# Editing a minibinder against an Arenibacter receiver domain

Our target is a response regulator receiver domain-containing protein from Arenibacter.

Target sequence: MNFSIIDDDELYVFLIKKTLTKVAPIQFTNVFGNGLDAYNFIKENRENQDLLPDVLLLDLNMPIMDGWEFLEAYTKLKPTICKPIAIYICSSSISPDDVIAAENHIEVTDYIVKPLSKEKINQLLKTFNLSTPPKNSSL

Starting binder: GEAELRRRVEQRLGYLRAYKAEIKNSPSYRREVAAVMTRQNRRQAAPSPEAEQRLYELTEALIFQDLTPAQAEGYEQEIVAIVLAGARLKRRLQ

The two are predicted to dock like this:
């Protein structure tokens, strides 16, 4: 399962990558410091399942292109993307407006208040597995 | 602005608290965290050499030492103050 992170906070990115690799066989394929670099990567690789993430952890407050601007651009791009990407907003914001906007956004799977703990990671993986058959079912 | 910088510094200190147990269990992890913190502080505030040294010392103390909650809070408040002072000086020099 491939994760990508869109977040400009180097410390948070470092901490969460270390935490997630201890919990499950998760690969972090990409880290982007702004929405534009992430958008361009997805656009350029939209036909390549192996390069695209399965899960995208999206911060809201970033330079150049913020998380809401990314989601707006992503929504227009999504019909051309060769596989589903589960987008989780991970933000320090507890604003009701942000939570409501996320709940109403078709492309957002869930809103998680930072920091993303081991418990929240396990909940995320459990929810994701409910929508994806276990790989061991082939046995 | 200054309010945004304060919030981001306080958020990073909150991340250190949230992951403290994991950081303390690995010497190499502790060193990597200190290096990342130092790089971020340098980029955001451009502190004087003396202020940068103090930021490094405070960050290492938060990571490597068994501080009481009061000591940790005091060091965290000092980090915020130093970063904000650096940013104010940078604005005056422009």
């Amino acid at each position: 399962m491939n994760f990508s992170i869109i977040d400009d906070d180097e410390l948070y990115v470092f901490l969460i990558k270390k935490t997630l690799t201890k919990v499950a066989p998760i690969q972090f394929t990409n880290v982007f410091g702004n929405g534009l670099d992430a958008y361009n990567f997805i656009k350029e690789n939209r036909e390549n399942q192996d390069l695209l993430p399965d899960v995208l952890l999206l911060d809201l407050n970033m330079p150049i292109m913020d998380g809401w601007e990314f989601l707006e651009a992503y929504t227009k791009l999504k019909p051309t993307i060769c596989k589903p990407i589960a987008i989780y907003i991970c933000s320090s914001s507890i604003s009701p407006d942000d939570v409501i906007a996320a709940e109403n956004h078709i492309e957002v799977t869930d809103y998680i208040v930072k920091p993303l703990s081991k418990e929240k990671i396990n909940q995320l993986l459990k929810t994701f597995n409910l929508s994806t058959p276990p790989k061991n079912s082939s046995l | 602005g200054e309010a945004e910088l304060r919030r981001r510094v306080e958020q990073r200190l909150g991340y250190l608290r949230a992951y403290k147990a994991e950081i303390k269990n690995s010497p190499s992890y502790r060193r990597e965290v200190a290096a990342v913190m130092t790089r971020q502080n340098r980029r955001q505030a451009a502190p004087s050499p003396e202020a940068e040294q103090r930021l490094y010392e405070l960050t290492e103390a938060l990571i490597f030492q068994d501080l009481t909650p009061a000591q940790a809070e005091g060091y965290e408040q000092e980090i915020v103050a130093i970063v904000l002072a650096g940013a104010r000086l940078k604005r005056r020099l422009q």

Every structure and binding outcome we discuss comes from a model, and none has been measured.

## Trial 1: Y15->W/Y19->F

We begin on the binder's first helix. Y15 rests against target Y12, K114 and P115, hydrogen-bonding to K114. Binder Y19 touches target L15, T19 and P115 and hydrogen-bonds to the L116 backbone.

According to the prediction, this variant binds better than the start, so it becomes our baseline. W15 keeps the packing and now hydrogen-bonds to target D9, while F19 meets target L15, I16 and P115. Binder Q40 loses its hydrogen bonds, but a better hydrophobic fit may outweigh that.

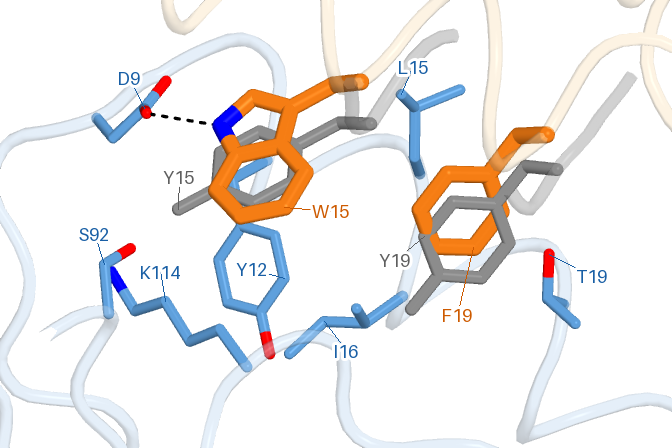
Y15->W/Y19->F near target D9, Y12, L15 and I16, with old side chains gray, new ones orange and target residues blue. These views use one predicted model apiece and draw its polar contacts as dashes; some don't hold up in repeat predictions, and the text doesn't count them.

## Trial 2: F19->M/E32->Y

Binder F19 sits against target L15, I16 and P115. On the second helix, E32 touches target F14 and forms a salt bridge with K18.

The predicted verdict: probably a much worse binder. The model finds no reliable placement, so we have no new contacts to inspect. Losing either the ring or the salt bridge could matter.

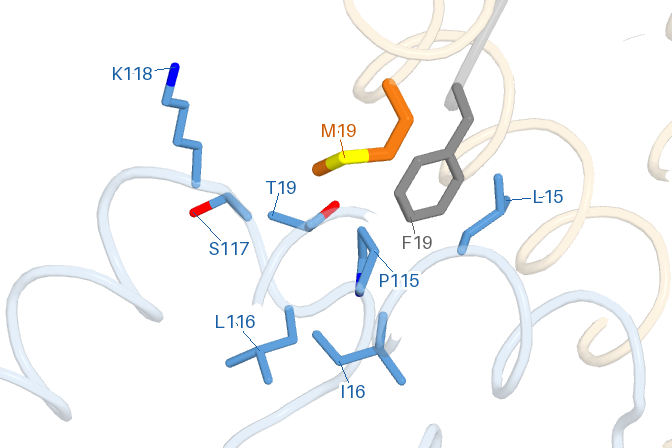
F19->M beside target L15, I16 and P115.

## Trial 3: W15->M/F19->V

Here we edit two binder rings, which together cover target Y12, L15, I16, K114 and P115.

Compared with the baseline, the pair produces looser predicted binding. M15 reaches target Y12, L15 and P115 but lacks the D9 hydrogen bond, and V19 only grazes L15. Smaller side chains probably cover this surface less fully.

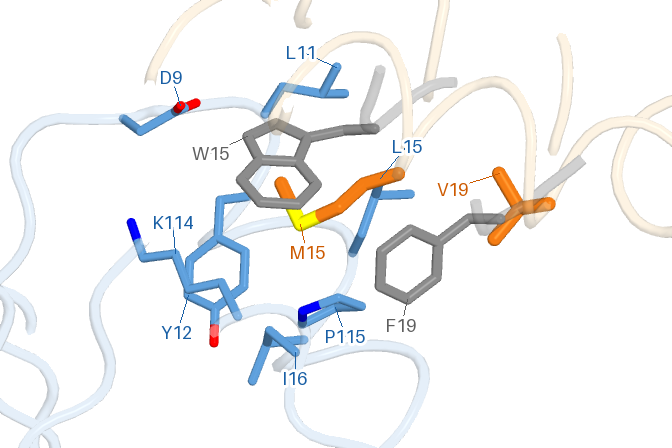
W15->M/F19->V with target D9, Y12, L15 and P115.

## Trial 4: W15->K/E22->N

Binder W15 packs around target Y12, K114 and P115, while E22, farther along the first helix, pairs with target K118.

The model has this variant binding far worse, with no dependable pose. One possibility is that lysine, besides removing the ring, brings an unwelcome positive charge near target K114.

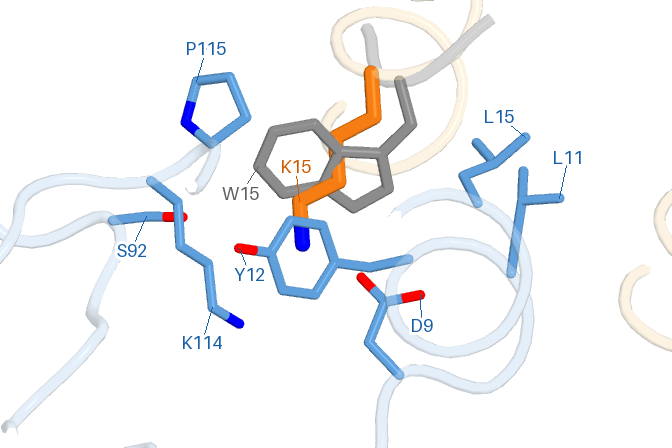
W15->K, laid onto the earlier design's pose, near target Y12, K114 and P115.

## Trial 5: R12->S/E22->Q

On the first helix, R12 leans on target L11, and E22 has its salt bridge to target K118.

Our computed result is probably a better binder, and both edits enter the baseline. S12 just brushes target D9 and L11. Q22 hydrogen-bonds to target T19 and the L15 backbone. Elsewhere, binder F19 gains target Y12, and binder Q40 bonds to the backbone of target E10 and L11. The helices may settle more snugly, though we cannot credit either edit alone.

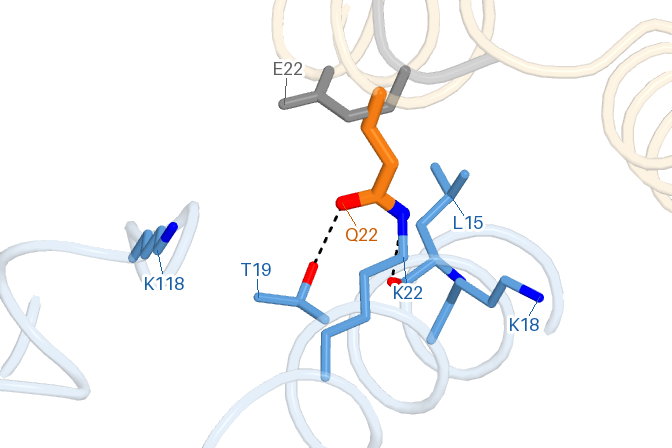
E22->Q with target L15, T19 and K118.

## Trial 6: Q11->L/E32->Y

Binder Q11, on the first helix, hydrogen-bonds to target S92, and binder E32 lies against target F14.

Together these edits produce much looser modelled binding, and the pose is uncertain. Leucine cannot make that hydrogen bond. Notice also that E32->Y has appeared in two large setbacks, which makes it suspect without isolating it.

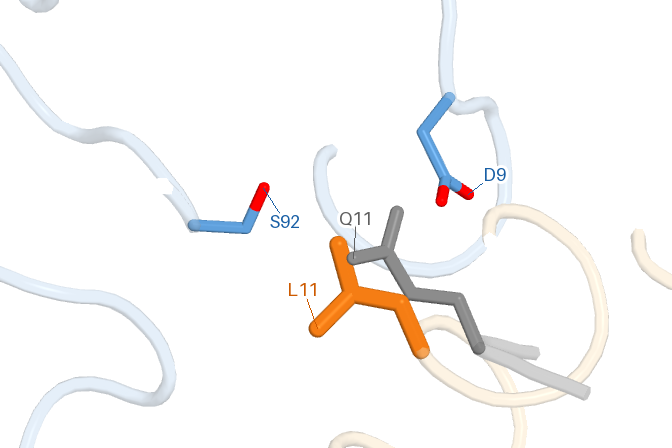
Q11->L beside target D9 and S92.

## Trial 7: L16->A/Q22->S

Now we shorten two first-helix residues. L16 lightly touches target L11, while Q22 bonds to target T19 and the L15 backbone.

The prediction says this variant binds far worse. A16 skims target L11 and L15, and S22 skims T19 without either bond. Serine is probably too short, and a new hydrogen bond from binder S12 to target D9 apparently cannot compensate.

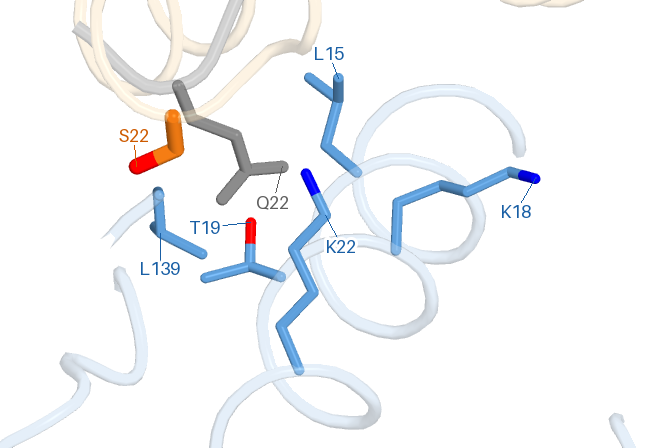
Q22->S near target L15 and T19.

## Trial 8: E10->N/R42->M

Binder E10 sits on the first helix and R42 on the second. Neither keeps a steady contact with the target.

The model's call: probably a better binder, so we carry both edits forward. N10 and M42 make no lasting target contacts either, so the contacts do not explain this gain.

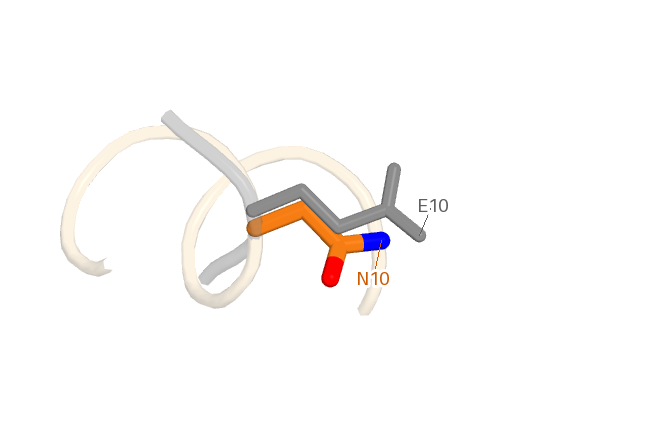
Binder E10->N, with no target residue close enough to draw.

## Trial 9: V36->F/Q40->H

On the second helix, V36 nestles among target E10, L11 and F14, and Q40 hydrogen-bonds to the backbone of the first two.

Against the baseline, these edits give much weaker predicted binding and no trustworthy pose. Phenylalanine may crowd the site, and histidine may miss the geometry of glutamine's bonds.

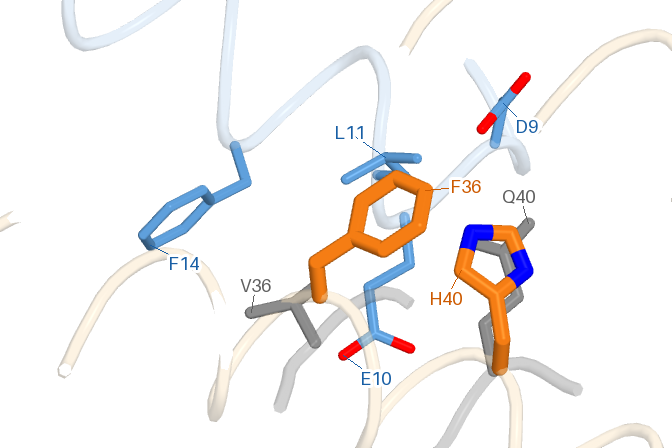
V36->F/Q40->H, laid onto the earlier design's pose, near target E10, L11 and F14.

## Trial 10: R39->M/Q40->Y

We stay on that helix, where R39 forms a salt bridge with target E10 and Q40 holds the nearby target backbone.

This variant is expected to bind far worse, and the model cannot place it confidently. Plausibly, methionine forfeits the charge pairing while tyrosine cannot replace the amide's bonds.

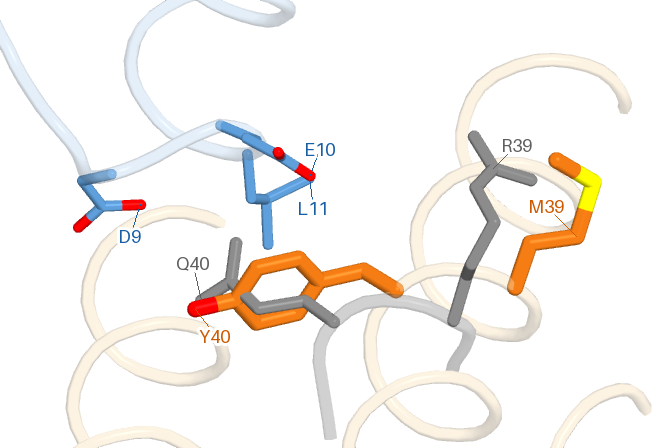
R39->M/Q40->Y with target D9, E10 and L11.

## Trial 11: W15->I/Q22->Y

Binder W15 now touches target L11, Y12, K114 and P115 and bonds to D9. Binder Q22 bonds to target T19.

The computed verdict is probably a much poorer binder, with no settled pose. Isoleucine lacks tryptophan's broad face and hydrogen-bond donor, and tyrosine may be too bulky at position 22.

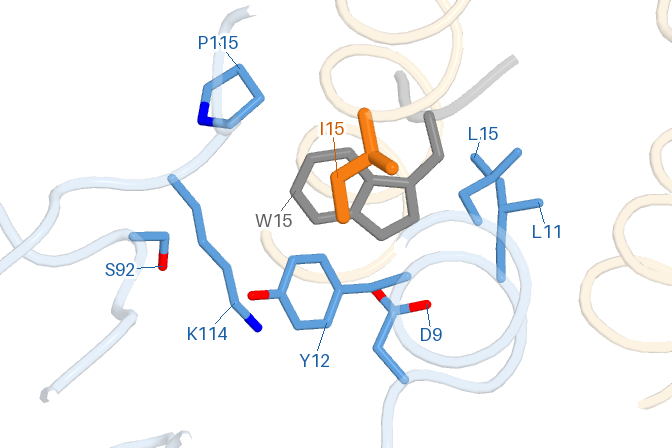
W15->I among target D9, Y12, K114 and P115.

## Trial 12: S12->Y/L16->F

Binder S12 and L16, a helical turn apart, each make only glancing contact with target L11.

Putting rings at both produces far looser predicted binding and leaves the placement unresolved. Light contact need not mean spare room: position 12 once held a flexible arginine, but two rigid rings may not fit.

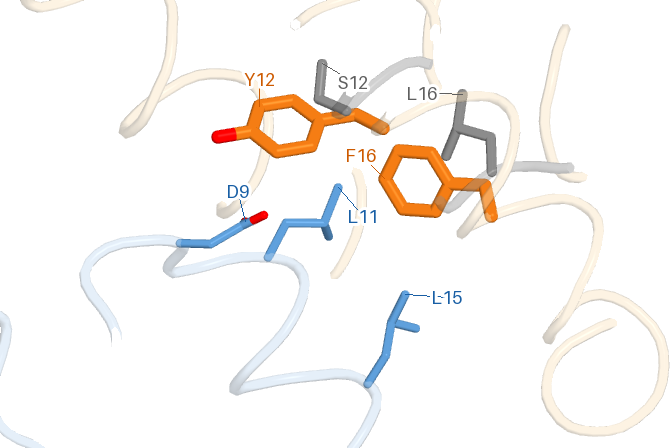
S12->Y/L16->F near target D9, L11 and L15.

## Trial 13: A18->K/R43->N

A18, on the first helix, grazes target P115. R43, on the second, forms a salt bridge with target E10.

According to the model, this variant binds worse. K18 does pack against target P115, but N43 hardly reaches target E10. Binder W15 also loses target L11, and binder Q22 its T19 bond. Those losses probably outweigh the added packing.

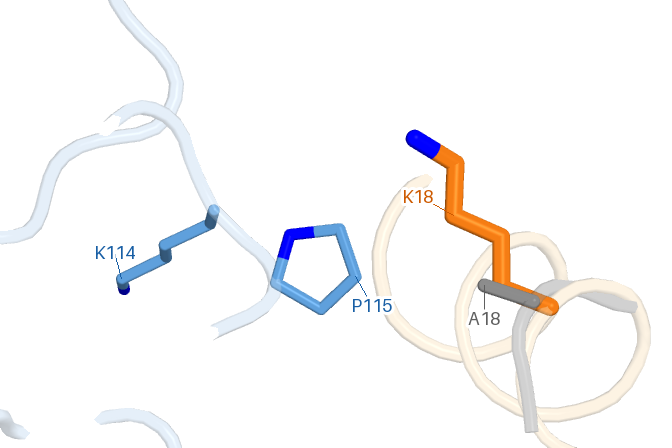
A18->K beside target K114 and P115.

## Trial 14: W15->I/Q22->D

We return to binder W15, which spans target D9, L11, Y12, K114 and P115, and Q22, bonded to target T19.

The prediction reads: probably a much worse binder. I15 retains only target Y12. D22 touches target T19 and forms a salt bridge with K118, which seemingly cannot repay the lost packing and hydrogen bonds.

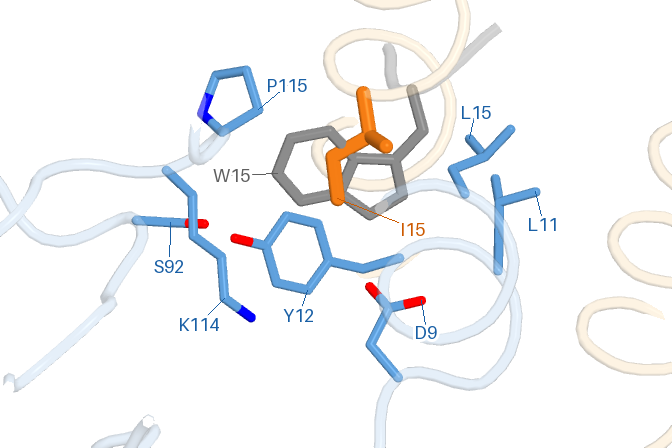
W15->I with target D9, L11, Y12 and P115.

## Trial 15: F19->E/Y29->R

Binder F19 contacts target Y12, L15, I16 and P115. Y29, on the second helix, lies along target F14 and K18.

Charging both positions produces much weaker computed binding, without a credible pose. Glutamate is probably costly to bury in that hydrophobic patch, and arginine may repel target K18.

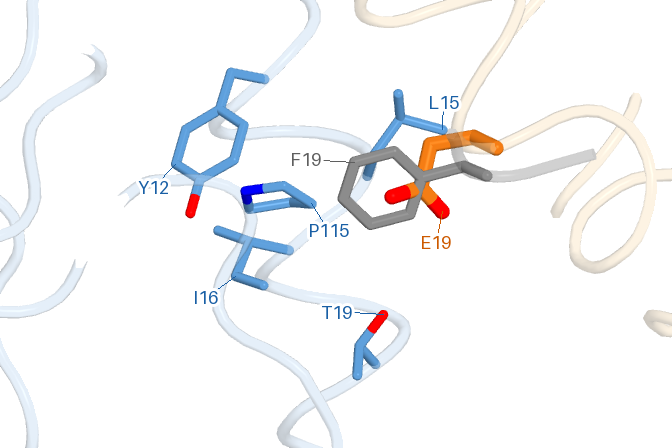
F19->E, laid onto the earlier design's pose, among target Y12, L15, I16 and P115.

## Trial 16: F19->M/Q22->E

Binder F19 occupies that same patch, and Q22, here returned to its original glutamate, bonds to target T19.

The variant is predicted to bind far worse than the baseline, and no clear pose emerges. Earlier designs docked with glutamate here, so suspicion falls on losing the ring, although F19->M is never tested alone.

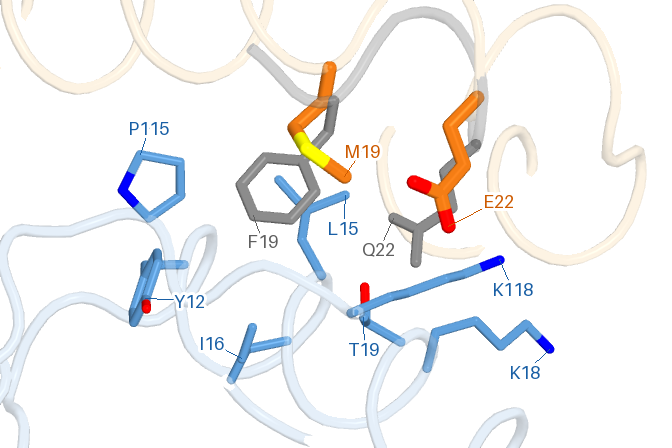
F19->M/Q22->E, laid onto the earlier design's pose, near target L15, I16, T19 and K118.

## What this target wants

Our best design comes from trial 8 and carries E10->N/R12->S/Y15->W/Y19->F/E22->Q/R42->M. It is predicted to bind far better than the start, with a confidently modelled interface.

Final binder: GEAELRRRVNQSLGWLRAFKAQIKNSPSYRREVAAVMTRQNMRQAAPSPEAEQRLYELTEALIFQDLTPAQAEGYEQEIVAIVLAGARLKRRLQ

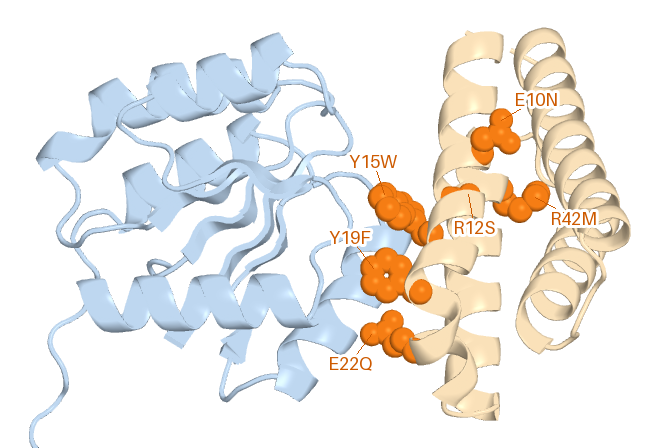
The final complex, with the target pale blue, the binder pale orange and side chains that differ from the start as orange spheres.

So what do we take home? Edits always come in pairs, so our reading of each position is an inference. On the binder's first helix, the predictions favor tryptophan at 15 and phenylalanine at 19, covering the target surface around Y12 and P115. They favor glutamine at 22, reaching target T19, and the best design keeps R8 and Q11 as polar partners for target D8 and S92.

On the second helix, they favor keeping Y29 and E32 against target F14, compact V36 beside target L11, Q40 on the target backbone, and R39 and R43 paired with target E10.

Finally, the predictions argue against nonaromatic or charged replacements at binder positions 15 and 19, against giving up the salt bridges to target E10, and against adding rings at binder positions 12, 16, 22, 32, 36 and 40.